# Changing a nanobody against a dTTP/UTP pyrophosphatase

Target, dTTP/UTP pyrophosphatase from Nitrosomonas europaea: MITPAGNCIYLASRSARRRDLLKQIGIRHNILLMREALSRPADVDETPLPEESPADYVYRITHTKSEAGWLRLKQRGLPLLPVLAADTTVVLDGRILGKPQDIGHAEEMLHALSGQEHQVYTAVGLTFQGQTRLRLSTTTVRFRDISPREIQAYIASGEPHDKAGAYAIQGKAAAFIINIDGSYSGVVGLPLFETSQLLEETGISVF

Starting nanobody: QVQLVESGGGLVQPGRSLRLSCAASGYTFSKDTMAWYRQAPGKQRELVASISSRGRTNYADSVKGRFTISRDNGKNTVYLQMNSLKPEDTAVYYCNVLLMRYWGQGTQVTVSS

Computed backbone of the complex, before any changes:
């Protein structure tokens, strides 16, 4: 096994929460910005396929992001360090909830999640030397009943913006959560246990 | 083609009751949360009541205790029983399949003496 020089990786994500989680376990990293749909097609199409299971969806997107990041390193002539990518989705009764398209969509998501259990799937992938390895984290989250007034107040906070399922467990939405069964860091957006396993396989240790 | 058709609106005096119905065609909502929204002139659309696929209900504070949402999955229909109506309940009422973003055309409820 060839270990990466300097025990450093690229994080192929714009998520501040994923960056903070890597810092939490002491993993050195550079942010690898992926091409967005500016003047050219985006590097990754995140549209769910018909009849695609949530697990298959997050695996596919994560795999695609991780490999696209590796190709981007080569195209830019950057150091060929491992590329870490992740994708998070909220699942209610088998239905994938993406990021809200607007305030009204966020309201609908929160009303649907209110008083119910849902799942949060986060896949993490690591691409190094042409090989991509994936892990999946699945967590069950239970919401209390949330009144329409509370939902409006939460939306007004801005916290639902750009979050799968219109909420962030690290913020005020923690007050909606009765219980989780699974990985807290997985719900935040980067499952640290699975991430550490992938990194160990390349010779990068948390300890 | 998905259609949601609301019915049961009308003009009523304060203190009276109305029952709204919303029937869906082209889509079966047995696994969805259904909601009633209302929009008064010059105001933003607001959620009035919701009912999950498992029957859990939620209500706006302004209607709690007066309105009851229910569903009949066999008829692909959701209902809103509105008791003790007040002038403030005057609005167009819409049903909605949450997350699928299917909306009906609305039914007018006017509470006036």
């Amino acid at each position: 096994m060839i270990t990466p020089a300097g025990n450093c990786i690229y994080l192929a994500s714009r998520s501040a929460r994923r960056r903070d989680l890597l810092k939490q376990i002491g993993i050195r990293h550079n942010i690898l910005l992926m091409r967005e749909a500016l003047s050219r097609p985006a590097d990754v199409d995140e549209t769910p396929l018909p009849e695609e299971s949530p697990a298959d969806y997050v695996y596919r997107i994560t795999h695609t992001k991780s490999e696209a990041g590796w190709l981007r390193l080569k195209q830019r002539g950057l150091p060929l360090l491992p590329v870490l990518a992740a994708d998070t989705t909220v699942v209610l009764d088998g239905r994938i909830l993406g990021k809200p398209q607007d305030i009204g969509h966020a309201e609908e998501m929160l009303h649907a999640l209110s008083g119910q259990e849902h799942q949060v799937y986060t896949a993490v992938g690591l691409t190094f030397q042409g090989q991509t390895r994936l892990r999946l984290s699945t967590t069950t989250v239970r919401f209390r009943d949330i009144s329409p007034r509370e939902i409006q107040a939460y939306i007004a906070s801005g916290e639902p913006h750009d979050k799968a399922g219109a909420y962030a467990i690290q913020g005020k939405a923690a007050a909606f959560i009765i219980n989780i069964d699974g990985s807290y860091s997985g719900v935040v957006g980067l499952p640290l246990f699975e991430t550490s396993q992938l990194l160990e396989e390349t010779g990068i240790s948390v300890f | 083609q998905v259609q949601l058709v609301e019915s049961g609106g009308g003009l009523v005096q304060p203190g009276r009751s109305l029952r709204l119905s919303c029937a869906a065609s082209g889509y079966t909502f047995s696994k969805d949360t259904m909601a009633w929204y209302r929009q008064a002139p010059g105001k933003q659309r607001e959620l009035v009541a919701s009912i999950s696929s498992r029957g859990r209900t939620n209500y706006a504070d302004s209607v709690k205790g007066r309105f009851t949402i229910s569903r009949d999955n066999g008829k692909n229909t959701v209902y809103l029983q509105m008791n003790s109506l007040k002038p403030e309940d005057t609005a167009v009422y819409y049903c909605n399949v949450l997350l699928m973003r299917y909306w009906g055309q609305g039914t007018q409820v006017t509470v006036s003496s």

The site spans a target helix (His105 to Ala112), strand residues such as Arg95, Leu97 and Gln116, and loop residues such as Asp93, Asp102 and Asp145. Numbering is sequential along each chain, and residues belong to the nanobody unless marked as the target's.

Every structure and binding effect here is computed, not measured. Each step modifies the baseline, the best design so far.

## Step 1: glutamine in place of Asp32

Problem: Asp32 in CDR1 forms a salt bridge with target Arg95. What is the expected effect of glutamine on binding?

Solution: It is expected to diminish binding, so the baseline stands. Gln32 offers target Arg95 only a hydrogen bond, and Tyr27 loses its own bond to that arginine. The negative charge probably matters.

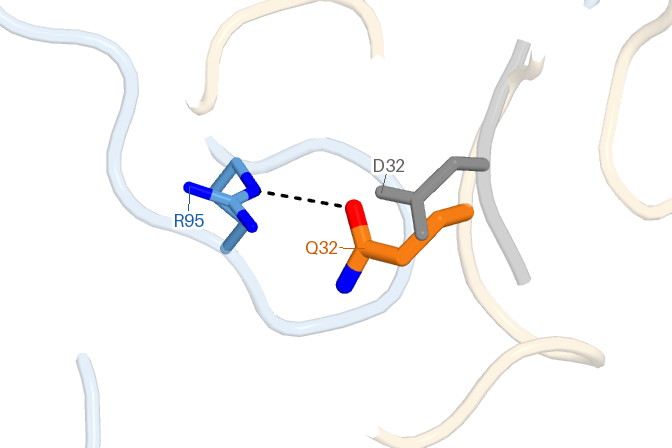
Glutamine in place of Asp32 beside target Arg95, with the old side chain gray, the new one orange and the target blue. Dashes in these pictures mark polar contacts in a single prediction; the discussion ignores those that don't recur across predictions.

## Step 2: lysine in place of Arg56

Problem: Arg56 in CDR2 rests against target Gly115 and hydrogen-bonds to its backbone. Is binding predicted to improve with lysine?

Solution: No, it is about the same, and Arg56 stays. Lysine keeps the packing and trades the hydrogen bond for a salt bridge with target Asp145, apparently an even exchange.

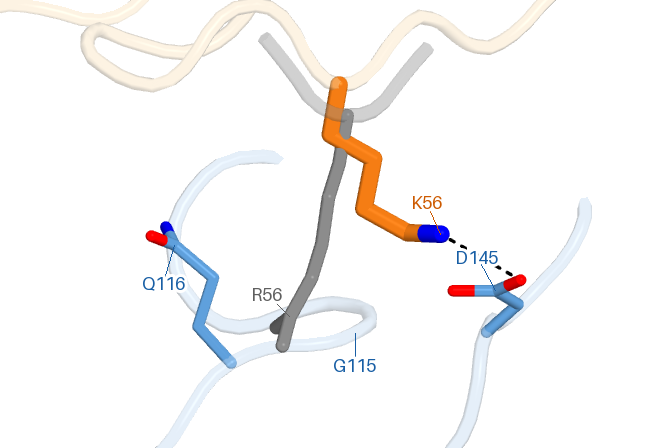
Lysine in place of Arg56, with target Gly115, Gln116 and Asp145.

## Step 3: threonine in place of Ser52, phenylalanine in place of Tyr59

Problem: In CDR2, Ser52 grazes target Gln116 and Tyr59 grazes target Pro148. Keep or toss these changes?

Solution: Keep; predicted binding improves, and both enter the baseline. Thr52 packs against target Gln116, while Phe59 remains peripheral. Threonine's extra methyl group may help, but neither change is tested alone.

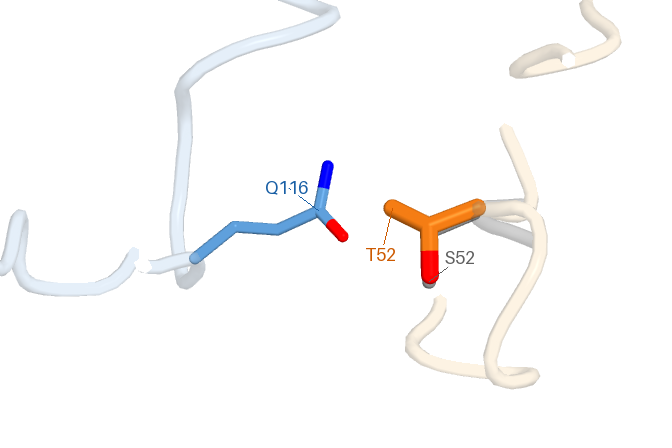
Threonine in place of Ser52, with target Gln116.

## Step 4: isoleucine in place of Val97, tyrosine in place of Leu99

Problem: In CDR3, Val97 brushes target Glu108. Leu99 lies against target Arg95, Leu97, Glu108, Met109 and Ala112, its backbone bonding to Glu108. What should these changes do to binding?

Solution: They are expected to diminish it greatly and are dropped. The model cannot place the nanobody reliably. Tyrosine may be too bulky for this enclosed spot, though isoleucine could contribute.

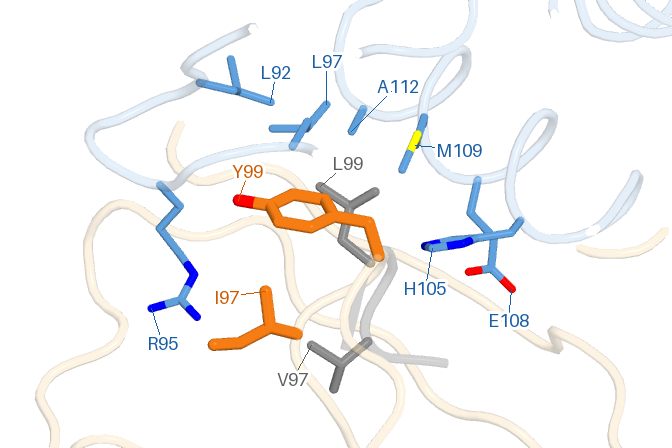
Tyrosine in place of Leu99 and isoleucine in place of Val97, with target residues including Leu97, Glu108 and Met109.

## Step 5: alanine in place of Leu99

Problem: Leu99 sits between the target's helix and its Arg95–Leu97 strand. Does the model favor alanine?

Solution: Yes, predicted binding is better, and Ala99 joins the baseline. It packs against target Glu108 and Met109, and its backbone now bonds to target His105 as well as Glu108. Thr28 gains a backbone bond to target Arg95, while Asn58 loses its bond to target Ile146. A small side chain probably lets the loop settle closer.

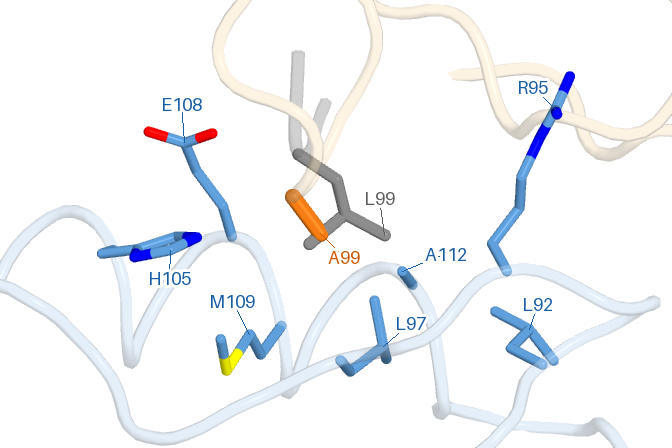
Alanine in place of Leu99, with target residues including His105, Glu108 and Met109.

## Step 6: leucine in place of Lys31, alanine in place of Leu98

Problem: Lys31 in CDR1 skims target Asp93, and Leu98 in CDR3 covers target Glu108, His111 and Ala112. Keep or toss?

Solution: Toss; predicted binding worsens. Leu31 makes only glancing contact, Ala98 reaches just target Ala112, and Arg101 loses its salt bridge with target Glu108. Reduced helix coverage may hurt, but either change could be responsible.

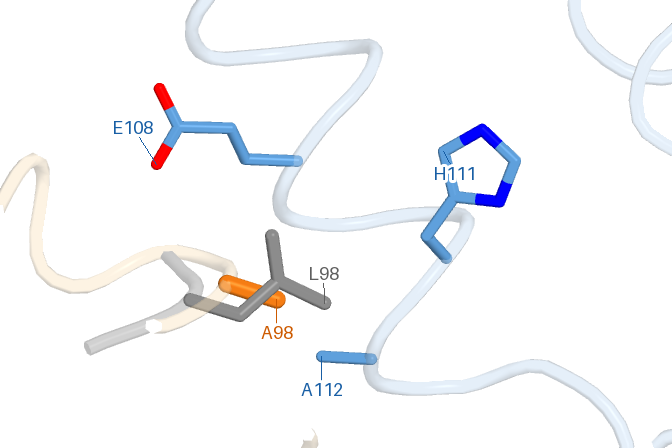
Alanine in place of Leu98, with target Glu108, His111 and Ala112.

## Step 7: leucine in place of Lys31

Problem: Lys31 lies at the rim, near target Asp93. What is the expected effect of leucine alone?

Solution: Weaker binding is expected, so lysine stays. Leu31 merely brushes target Asp93 and Arg95. The contacts explain little, though a positive charge may suit the nearby aspartate. This change could account for the previous step's decline.

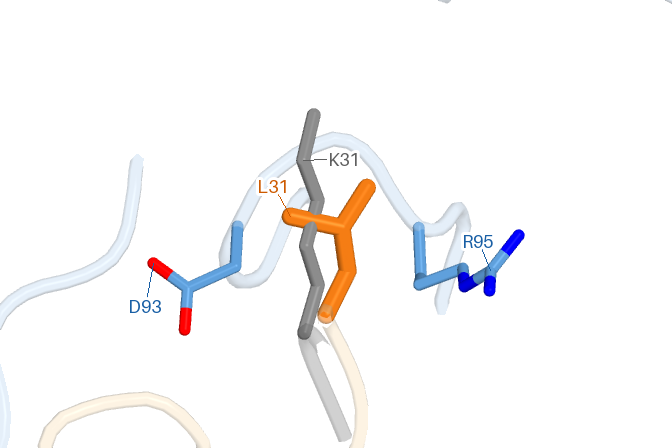
Leucine in place of Lys31, with target Asp93 and Arg95.

## Step 8: arginine in place of Lys31, lysine in place of Thr33

Problem: In CDR1, Lys31 grazes target Asp93, and Thr33 grazes target Ala112 and Gln116. Is the pair predicted to bind better?

Solution: Yes, and both changes enter the baseline. Lys33 packs on target Ala112 and bonds to the backbone of target His111 and Ser114. Asn96 and Trp103 gain hydrogen bonds to target Glu108. Lysine plausibly suits the exposed carbonyls at the helix end, while Arg31 sits near the like-charged target Arg95. The credit cannot be divided.

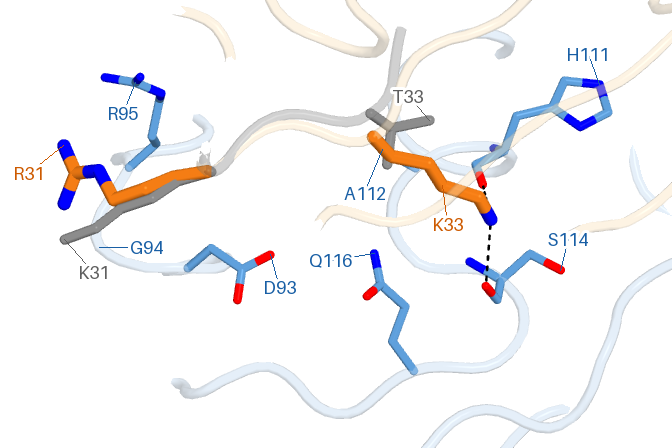
Lysine in place of Thr33 and arginine in place of Lys31, with target residues including Arg95, His111 and Ser114.

## Step 9: tryptophan in place of Asp32, leucine in place of Arg101

Problem: Asp32 pairs with target Arg95. Arg101 in CDR3 forms a salt bridge with target Asp102, packs on target His105 and bonds to target Gln101 and Glu108. Keep or toss?

Solution: Toss; predicted binding worsens sharply, with no dependable pose. Hydrophobic side chains cannot replace the salt bridges, which is the likely reason.

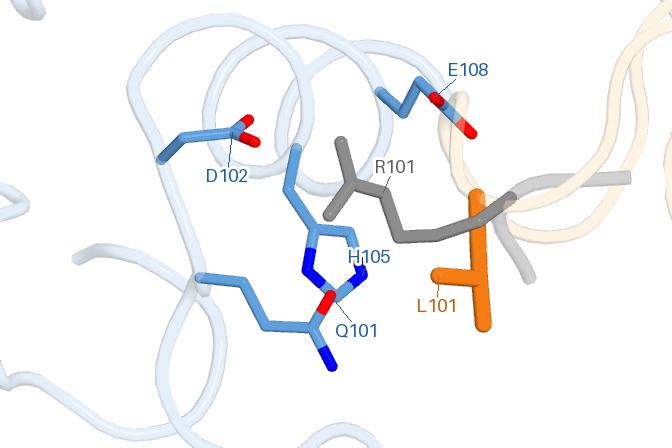
Leucine in place of Arg101, overlaid on the baseline pose, with target Gln101, Asp102, His105 and Glu108.

## Step 10: threonine in place of Ser53, serine in place of Val97

Problem: Ser53 in CDR2 lightly touches target Asp93, and Val97 lightly touches target Glu108. What effect on binding is expected?

Solution: A large loss is expected, so both changes are dropped. Neither new residue holds a steady contact, the pose shifts, and Tyr27 and Thr28 let go of target Arg95. Val97 may support CDR3's shape, but the cause is uncertain.

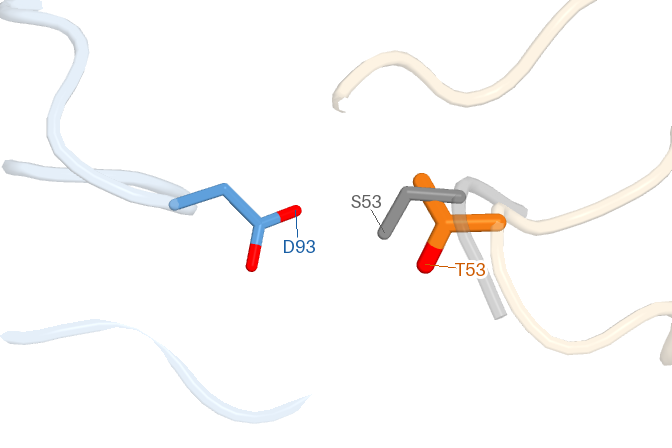
Threonine in place of Ser53, with target Asp93.

## Step 11: glutamate in place of Arg31, phenylalanine in place of Lys33

Problem: Arg31 neighbors target Arg95, and Lys33 bonds to the target backbone at His111 and Ser114. Does predicted binding improve with these changes?

Solution: No, it is far worse, and the baseline stands. Phe33 still packs on target Ala112 but cannot make lysine's hydrogen bonds. Glu31 forms no salt bridge with target Arg95 and may be repelled by target Asp93. Both could contribute.

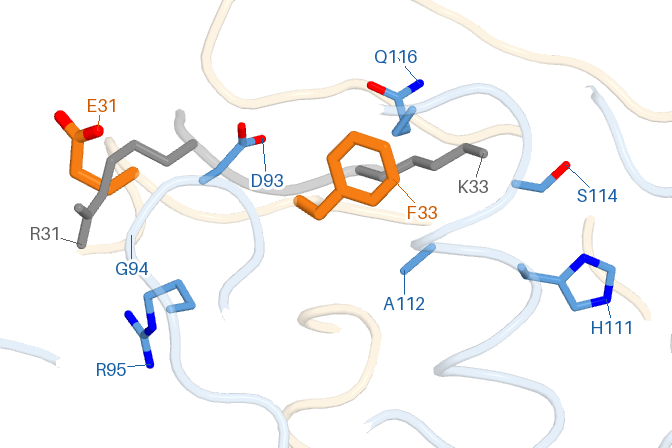
Phenylalanine in place of Lys33 and glutamate in place of Arg31, with target residues including Asp93, Arg95 and His111.

## Step 12: glutamate in place of both Ser53 and Met100

Problem: Ser53 skims target Asp93, and Met100 in CDR3 leans on target Arg95. Keep or toss?

Solution: Toss; predicted binding falls steeply. Glu100 gains a salt bridge with target Arg95, but Tyr27's packing and Thr28's bond there disappear, and Glu53 only grazes target Gln116. The new pairing may disturb CDR1's hold, or target Asp93 may repel Glu53.

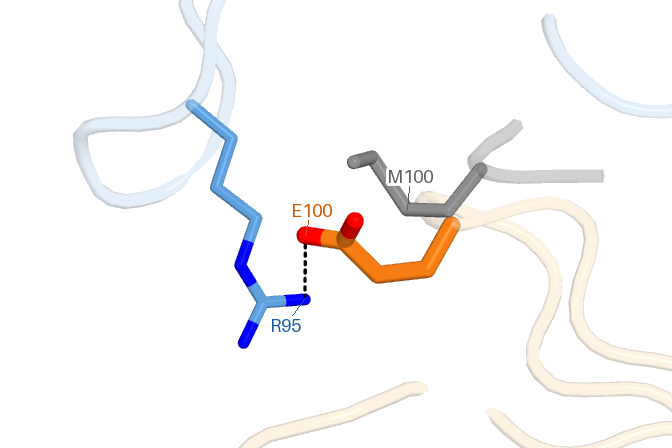
Glutamate in place of Met100, with target Arg95.

## Step 13: valine in place of Ala99

Problem: Ala99 nestles against target Leu97 and Met109, its backbone bonding to target His105 and Glu108. What is valine expected to do?

Solution: It is expected to diminish binding greatly, so alanine stays. Val99 touches only target Leu97, and the backbone bonds vanish. Branching next to the backbone probably holds the loop off the helix, which would explain why even the larger leucine could bond to target Glu108.

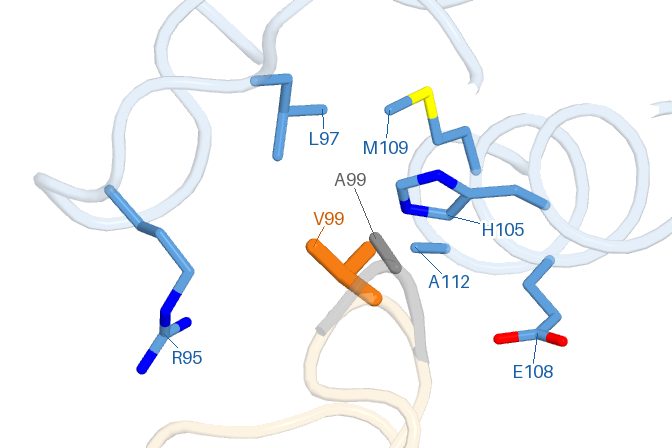
Valine in place of Ala99, with target residues including Leu97, His105, Glu108 and Met109.

## Step 14: arginine in place of Asn58, histidine in place of Arg101

Problem: Asn58 in CDR2 brushes target Asp145, while Arg101 engages target Gln101, Asp102, His105 and Glu108. Is binding predicted to be better with the pair?

Solution: No, about the same, and the baseline stands. Arg58 packs on target Asp145 and bonds to target Ser114 and the Ile146 backbone. His101 gives up target Gln101 and Asp102 but adds contact with target Glu108. Gains and losses may cancel.

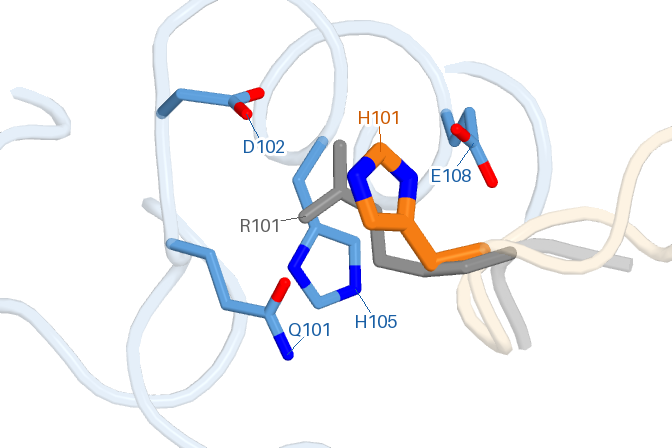
Histidine in place of Arg101, with target Gln101, Asp102, His105 and Glu108.

## Step 15: phenylalanine in place of Arg31

Problem: Arg31 sits close to target Arg95, another positive charge. Keep or toss phenylalanine?

Solution: Toss; predicted binding is much worse. Phe31 only skims target Asp93. The contacts do not explain so large a drop, but every variant lacking a positive charge here fares worse than its baseline.

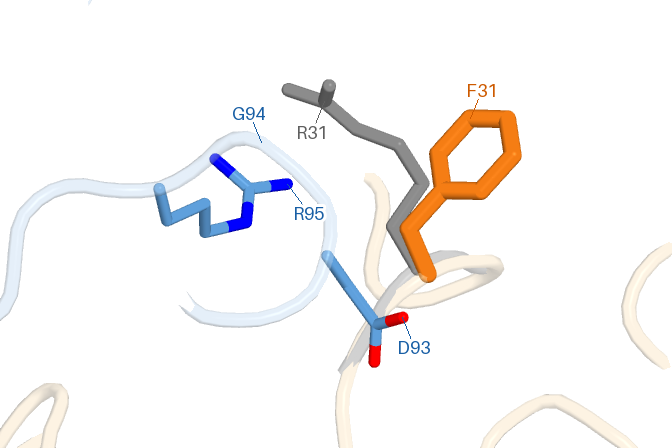
Phenylalanine in place of Arg31, with target Asp93, Gly94 and Arg95.

## Step 16: asparagine in place of Asp32, methionine in place of Arg101

Problem: Asp32 and Arg101 form salt bridges with target Arg95 and Asp102, respectively. What is the expected effect of these changes?

Solution: Binding is expected to weaken greatly, and both are dropped. No reliable pose emerges. The replacements roughly preserve size, which points to the lost charges, though their shares are unknown.

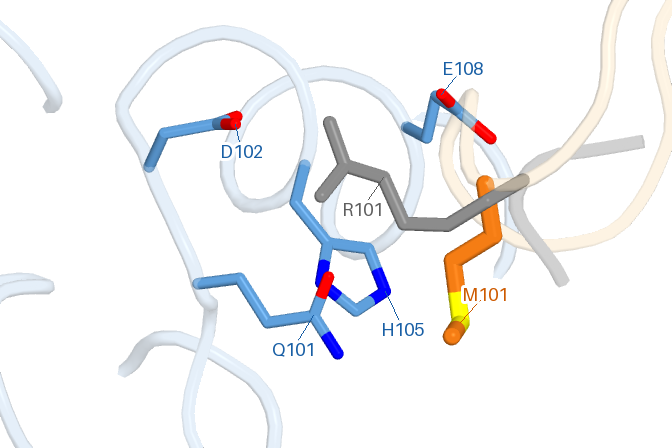
Methionine in place of Arg101, overlaid on the baseline pose, with target Gln101, Asp102, His105 and Glu108.

## Step 17: tyrosine in place of Asn58

Problem: Asn58 makes slight contact with target Asp145. Is tyrosine predicted to bind better?

Solution: No, about the same, so asparagine stays. Tyr58 packs against target Pro148, but this edge of the site seems to add little.

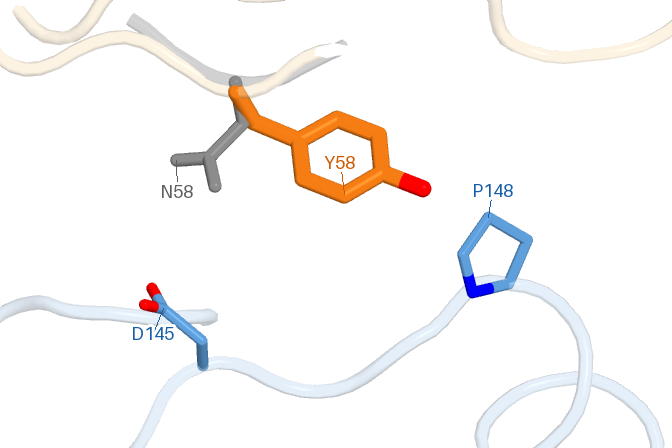
Tyrosine in place of Asn58, with target Asp145 and Pro148.

## The resulting design

The best design comes from step 8 and carries Arg31, Lys33, Thr52, Phe59 and Ala99. It is predicted to bind far better than the starting nanobody, with a confidently modelled interface.

Final sequence: QVQLVESGGGLVQPGRSLRLSCAASGYTFSRDKMAWYRQAPGKQRELVASITSRGRTNFADSVKGRFTISRDNGKNTVYLQMNSLKPEDTAVYYCNVLAMRYWGQGTQVTVSS

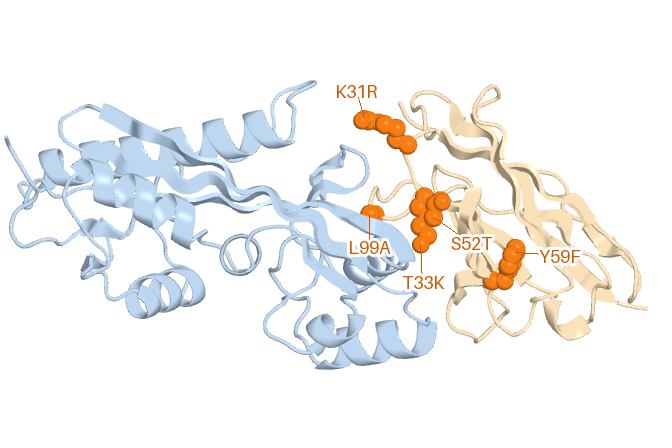
The final complex, with the target pale blue, the nanobody pale orange and the changed side chains as orange spheres.

## What this target wants

The predictions favor a hold on both the target's Arg95 and its helix. Around target Arg95, they favor an acidic Asp32, supported by Tyr27, Thr28 and Met100, and a positive residue at position 31.

Along the helix, they favor a small alanine at position 99, whose backbone can reach target His105 and Glu108. The best design also has hydrophobic Leu98 against the helix, Lys33 bonding to its end and Thr52 against target Gln116, though none of these is tested alone. Arg101 supplies a charge for target Asp102, and histidine there is tolerated alongside Arg58. Positions 56 and 58 accept the substitutions tried.

The predictions argue against larger or branched side chains at position 99, hydrophobic ones at 31, and neutralizing Asp32. Paired changes also counsel caution about altering Ser53 or Val97, placing glutamate at 31 or 100, or making positions 33 or 101 hydrophobic.